The target is a type II toxin-antitoxin system PemK/MazF family toxin from Limosilactobacillus fermentum.

Target sequence: KANNHTPLAWLLAFKFQIYKRIKWIFYERGALATLFILEEIMEKDIYYHQGDVLYFDFNPSVGTEINGIRPAVVVSNDQYNRNTGYLMVVPITSHGTSFGSYVELNGYKNFYGRANAAQVHCYSVSRARSVTMEQLRVQDFNQIKRKVKEIFAY

Starting binder sequence: MELSDEELDERFDQILDVLDESADDGDDEETLARLAEIAGDDELLEFAVFLYENMDLNYRQFRIVRRVVKETLRAERRRR

Structure prediction before any mutation:
């Protein structure tokens, strides 16, 4: 069937052991929920978080650079965003031919389109034209992060 | 045996990549086996299984959970 380095009996025992530990984590869910609330209170002065989607002004631009006021994903981390006056962003577009650098973003309420990870920009936070509209799901952000890393790493 | 923050972040990234692959056409047994191989210890495996069971987190929530796991691992090291 699937990988049999772990026979079914071992997999079931392994799942039971994990279930006991997951139950322990869930038993501390009140502590995690409290931590989420405390983190939200302490972070209320951070205007933009990694994974946020907001409208962002890409003008002026040249050549094939993205232009206009468009949704954008904040890919820079929270400490960078707080401390530098910059955001590193990836634009979201519904235009043009789809490329391997694009990540489709489906199921969101306040925007639609594809993230173009090939056009990472470092721009002033003053180019932001909205408050945060939504936070990307973790898997969508992970795909964008992977494509941006491919530009800079081997 | 103690992983640095950078090594832990790499393990978290590998876990997310496996979850991305399994969301398309994954087999639960194969996915769990791959997660166990990446995790290397019980606490990271618990985290990986938690993510597998809760794939609707947004990225901010993921970072908070990741931070909690890192602090839990450090606290256990200090008790040993």
């Amino acid at each position: 069937k699937a990988n049999n380095h772990t026979p079914l009996a071992w997999l079931l025992a392994f799942k039971f052991q994990i279930y006991k530990r997951i139950k322990w984590i869930f038993y501390e869910r009140g502590a995690l929920a409290t931590l989420f609330i405390l983190e939200e209170i302490m972070e209320k002065d951070i205007y933009y978080h990694q994974g946020d989607v907001l409208y962002f002004d890409f003008n002026p631009s040249v050549g094939t650079e993205i232009n206009g006021i468009r949704p954008a994903v904040v890919v820079s981390n929270d400490q960078y965003n707080r401390n530098t006056g910059y955001l590193m962003v990836v634009p979201i577009t519904s235009h043009g031919t789809s490329f391997g650098s694009y990540v489709e973003l489906n199921g969101y309420k306040n925007f639609y389109g594809r993230a173009n990870a090939a056009q990472v920009h470092c721009y002033s936070v003053s180019r932001a034209r909205s408050v945060t509209m939504e936070q990307l799901r973790v898997q969508d952000f992970n795909q964008i992060k992977r494509k941006v890393k491919e530009i800079f790493a081997y | 045996m103690e992983l640095s923050d950078e090594e832990l972040d790499e393990r978290f990234d590998q876990i997310l990549d496996v979850l991305d692959e399994s969301a398309d056409d994954g087999d639960d047994e194969e996915t769990l086996a791959r997660l166990a191989e990446i995790a290397g210890d019980d606490e990271l495996l618990e985290f990986a299984v938690f993510l597998y069971e809760n794939m609707d987190l947004n990225y901010r929530q993921f970072r908070i959970v990741r931070r909690v796991v890192k602090e839990t691992l450090r606290a256990e090291r200090r008790r040993r």

All structures and outcomes described here come from computation, and none was measured experimentally.

The predicted interaction suffers when the binder carries D20->E, E29->L, A33->K and E46->Q. In the parent sequence, the best design at each stage, D20 hydrogen-bonds to target Q139 and N142, E29 rests against target L11, and E46 forms a salt bridge with target R21; A33 makes no stable contact. The variant cannot be placed reliably, so no single mutation can be blamed, and all are discarded.

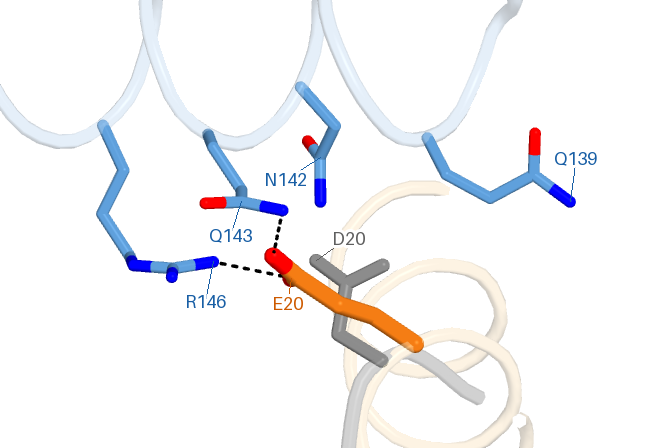
D20->E near target Q139, N142, Q143 and R146, with the old side chain gray, the new one orange and target residues blue. The close-ups each come from a single predicted structure, whose polar contacts are dashed; the description keeps to bonds found in a majority of the models.

V65->G, in the binder's fourth helix, is a predicted improvement on the parent sequence. The valine lies against target F36, whereas the glycine only grazes F26. The binder shifts, losing the contact of I64 with target F36 and the salt bridge from R60 to target E43. Removing the side chain may allow a better overall fit, although these losses do not explain the gain. G65 is retained.

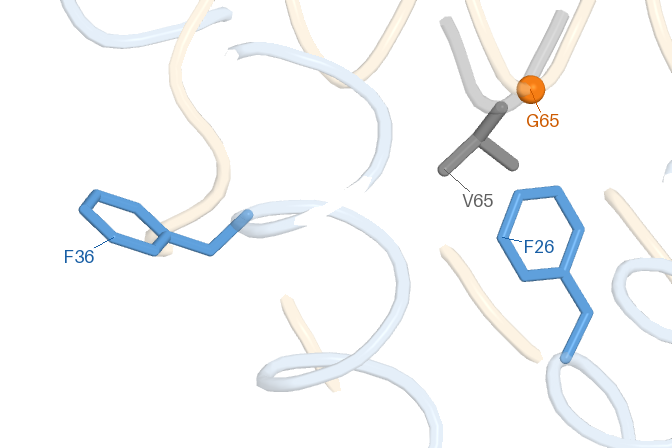
V65->G with target F26 and F36.

Together, L19->E, N58->Q, R60->K and R67->Q render the binder far less adherent in the prediction. In the parent, N58 and R60 both engage target Q135, L19 brushes Q139, and R67 has no consistent partner. Disturbance around Q135 is a plausible cause, but the variant has no dependable binding mode against which to check this. The set is rejected.

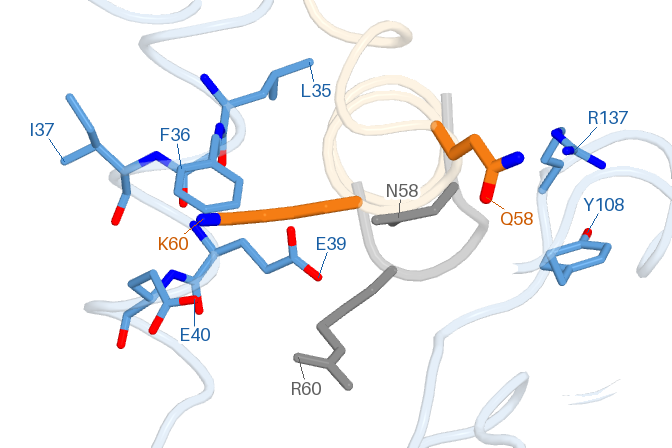
R60->K and N58->Q overlaid on the parent's pose, with target L35, F36, I37, E39, E40, Y108 and R137.

With E43->L in its third helix, the binder is expected to bind about as tightly as before. The glutamate has no stable contact, and the leucine only skims target I25. In the shifted pose, binder D42 pairs with target R21 and binder I64 meets target L38, without net benefit. E43 stays.

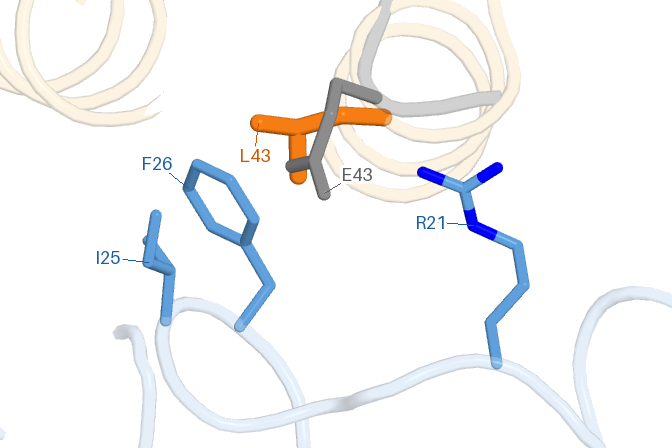
E43->L with target R21, I25 and F26, the old binder overlaid on the new pose.

The Q61->E variant is predicted to bind the target more tightly. Neither side chain at this fourth-helix position makes a steady contact. The binder moves, restoring the packing of I64 on target F36 while D20 loses a salt bridge to target R146. The added negative charge may favor a different placement, but no direct contact accounts for the result. E61 joins the parent sequence.

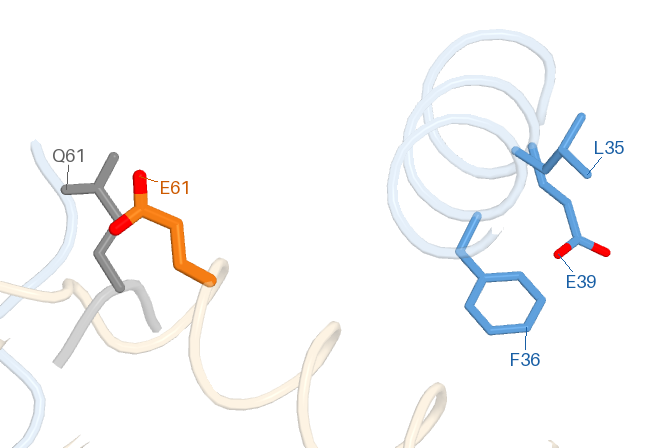
Q61->E with target L35, F36 and E39.

The modelled interaction benefits from the combination of F50->Y, N58->T, Y59->N and R79->A. Y50 hydrogen-bonds to the backbone of target R21, where phenylalanine, lacking a hydroxyl, had no stable contact. T58 preserves the packing on target Q135. N59 gives up the tyrosine's packing on target Q50, G51 and V138, but hydrogen-bonds to the Q50 backbone and keeps both the F141 contact and the backbone bond to L136. Position 79 stays clear of the target.

The pose also changes: binder D56 and E61 form salt bridges with target R21, while I64 leaves target A33 and F36. Better polar pairing may underlie the gain, though no mutation can be credited individually. All four are carried forward.

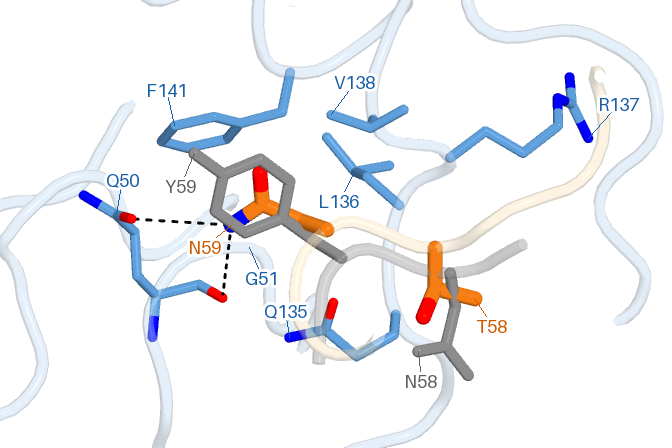
Y59->N and N58->T with target Q50, G51, Q135, L136, R137, V138 and F141.

E43->Q brings essentially no predicted change from the parent sequence. Binder E43 now forms a salt bridge with target R29, which the glutamine replaces with hydrogen bonds and packing against the same arginine. Charge thus appears dispensable here, consistent with the tolerance of leucine. The parent is unchanged.

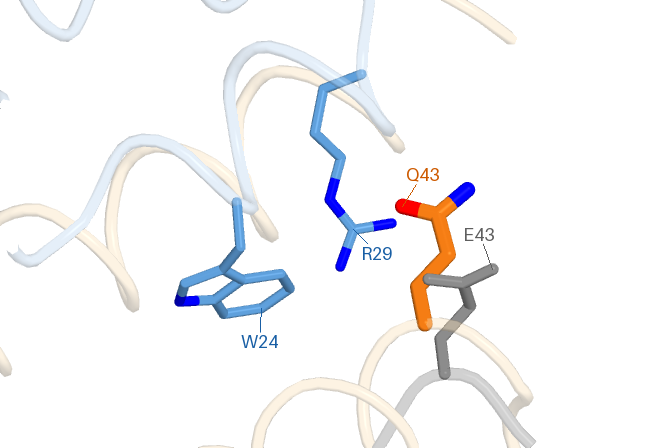
E43->Q with target W24 and R29.

L19->F, in the first helix, weakens the binder's computed hold on the target. Both side chains make only marginal contact with target Q139. Elsewhere, binder E61 gains packing on target I22, but V68 and T72 lose theirs on target F36 and R29. An aromatic ring at this polar edge seems to add bulk without finding a partner, and it is not adopted.

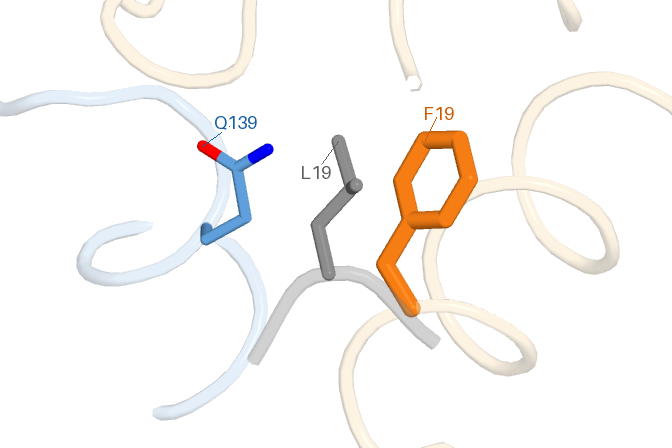
L19->F with target Q139.

With L16->A, D17->E, E46->D and T58->A, the binder is expected to bind far less tightly. Each replaces an interface residue: L16 packs against target V138 and N142, D17 bonds to N142 and R146, E46 lies on W24, and T58 on Q135. Trimming side chains and altering the reach of the acids could undermine several anchors at once, but no trustworthy pose emerges to distinguish the effects. None is kept.

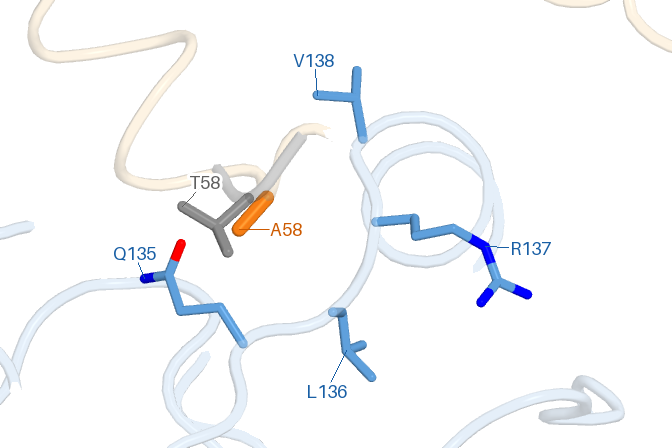
T58->A with target Q135, L136, R137 and V138.

The R60->T variant binds more loosely in the prediction. Near the start of the fourth helix, the arginine forms a salt bridge with target E40 and packs on H49 and Q135. Threonine keeps only the Q135 contacts, adding a hydrogen bond there, while binder N59 gains packing on target G51. These changes do not establish the cause; a side chain branched close to the backbone may simply sit poorly in this helix. R60 remains.

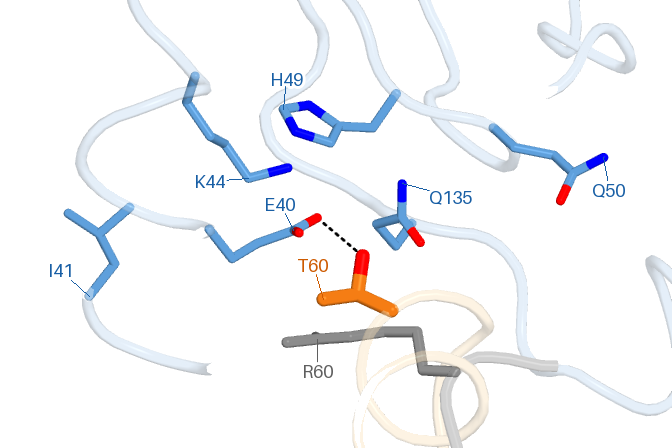
R60->T with target E40, I41, K44, H49, Q50 and Q135.

The predicted interaction suffers greatly with L19->Y. The tyrosine loses even the leucine's light contact with target Q139, and nearby binder D17 loses its hydrogen bond to target N142. As with phenylalanine, a large ring may disturb how the binder sits, although the size of the penalty is hard to explain. Leucine is kept.

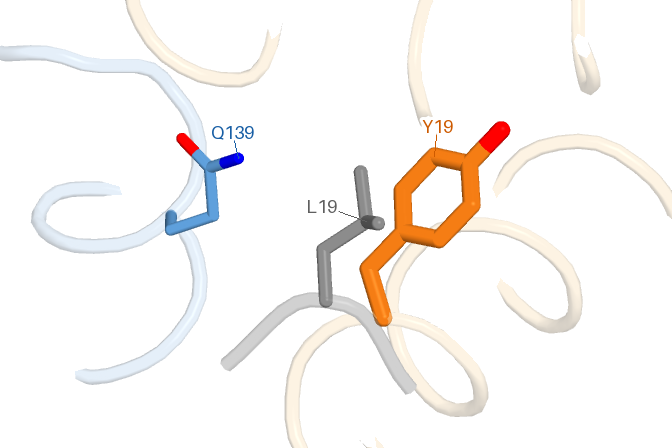
L19->Y with target Q139.

F62->W is a predicted regression from the parent sequence. Either ring packs from the fourth helix onto target V138. With tryptophan, binder E61 meets target I22, but V68 and T72 part from target F36 and R29. The larger ring may nudge the far end of the helix away, and the mutation is dropped.

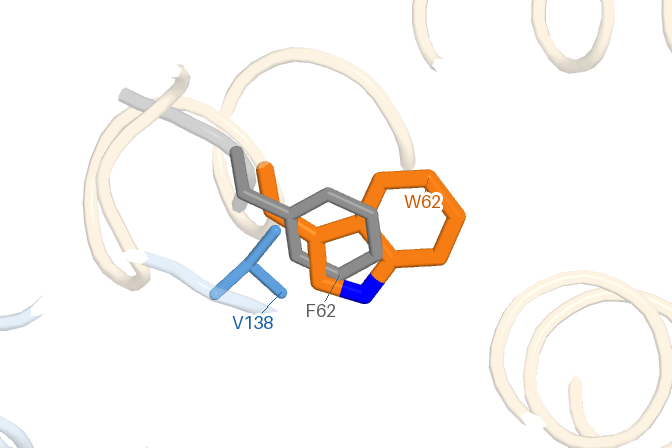
F62->W with target V138.

T58->L makes the binder much less adherent in the model. Threonine lies against target Q135 from the loop preceding the fourth helix, whereas the leucine variant yields no credible pose. Small polar residues such as threonine and asparagine often cap the start of a helix, which leucine cannot do, so the loop may lose its shape. T58 is preserved.

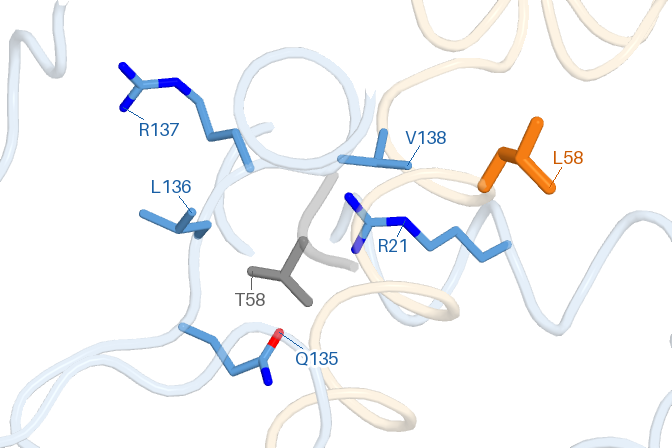
T58->L overlaid on the parent's pose, with target R21, Q135, L136, R137 and V138.

With L57->K, binding is expected to be far weaker. L57, in the same loop, makes a backbone-to-backbone hydrogen bond with target V138, and the variant cannot be positioned with confidence. Lysine could form the same bond, so the leucine side chain probably helps hold the loop in place; a positive charge may also be unwelcome near target R21. The parent stands.

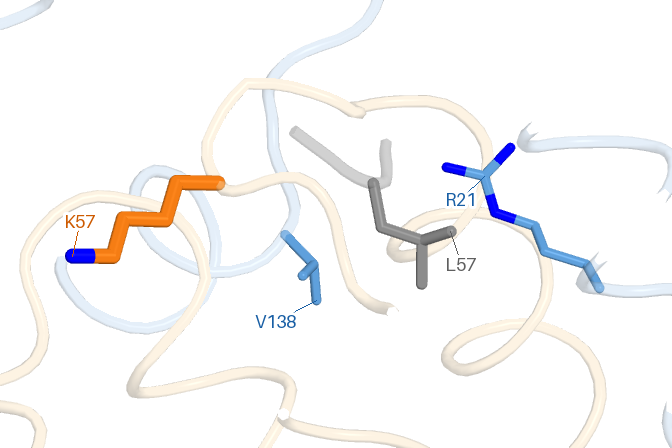
L57->K overlaid on the parent's pose, with target R21 and V138.

The R60->N variant is predicted to bind much like the parent sequence. Asparagine keeps the backbone hydrogen bond and packing with target Q135 but gives up E40 and H49. Binder R63 gains a hydrogen bond to target H49, while D56 and T72 lose their contacts with target R21 and R29. The E40 salt bridge therefore seems inessential, and its loss alone is unlikely to explain the threonine result. With no gain, arginine stays.

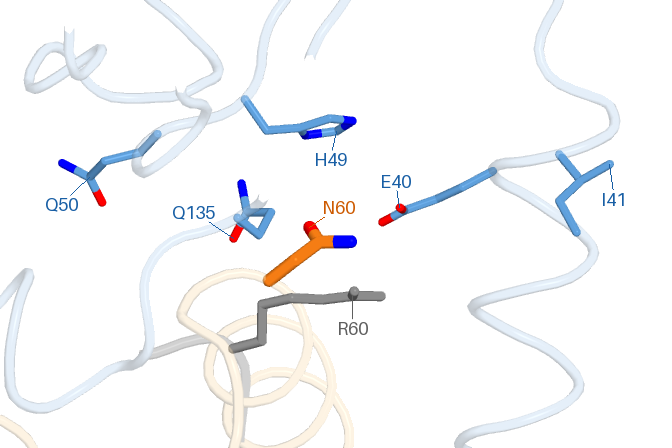
R60->N with target E40, I41, H49, Q50 and Q135.

The computed interaction suffers from L16->V. Valine still contacts target V138 and N142, and binder E61 gains packing on target I22, so the contacts alone offer no explanation. Valine is shorter than leucine and less favorable in a helix, and may fill the site less well. It is rejected.

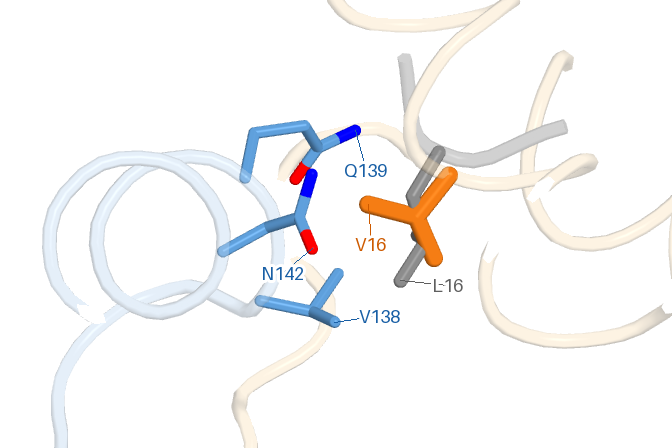
L16->V with target V138, Q139 and N142.

M55->P is a predicted improvement on the parent sequence. Both residues lie at the fringe of target R137 and Q139, but binder L19 now makes a backbone hydrogen bond to Q139. Proline restricts backbone motion and may stiffen the loop that presents L57 and T58. The mutation is retained.

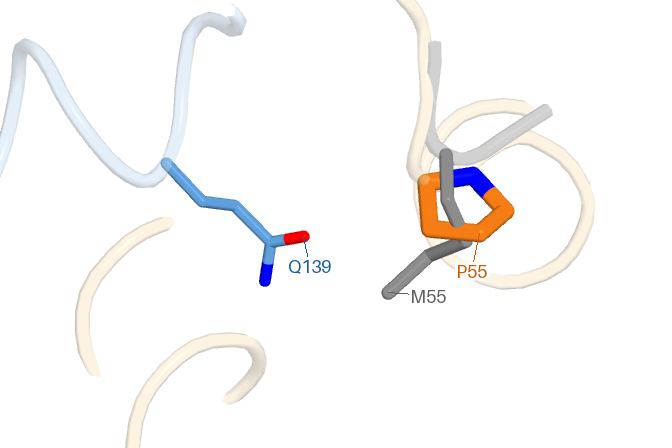
M55->P with target Q139.

This variant is the best overall, combining F50->Y, M55->P, N58->T, Y59->N, Q61->E, V65->G and R79->A. Its interface is modelled with confidence, and it is predicted to bind far better than the starting design.

Final binder sequence: MELSDEELDERFDQILDVLDESADDGDDEETLARLAEIAGDDELLEFAVYLYENPDLTNREFRIGRRVVKETLRAERRAR

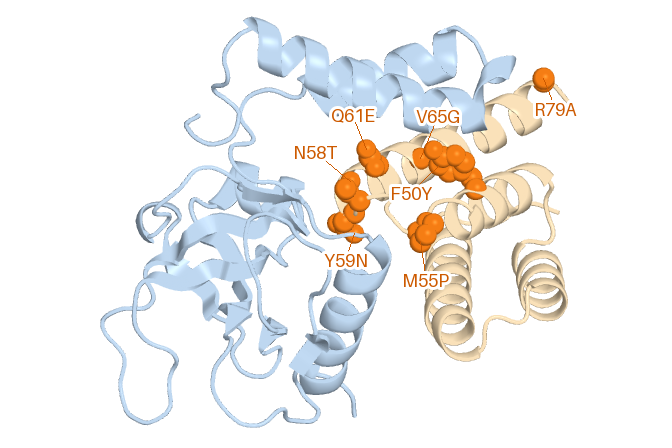
The final complex, with the target pale blue, the binder pale orange and side chains that differ from the start as orange spheres.

The predictions favor a binder that grips target Q135 to V138 through positions 57 to 60, with backbone hydrogen bonds to Q135, L136 and V138. This segment does well with proline at 55, leucine at 57, small polar residues at 58 and 59, and arginine or asparagine at 60. Binder L16 and F62 cover target V138, while D13, D17 and D20 supply acidic partners for target K145, R146, N142 and Q139.

Along the target's helices, the favored design places Y50 against target R21, W24 and I25, pairs E61 with R21 and R67 with E39 and E40, and offers the hydrophobic F47, I64 and V68 to the surface around I22, F26, A33 and I37. Glycine is preferred to valine at 65, and position 43 is permissive. The predictions disfavor aromatic rings at 19, valine at 16, threonine at 60, tryptophan at 62 and, particularly strongly, lysine at 57 or leucine at 58.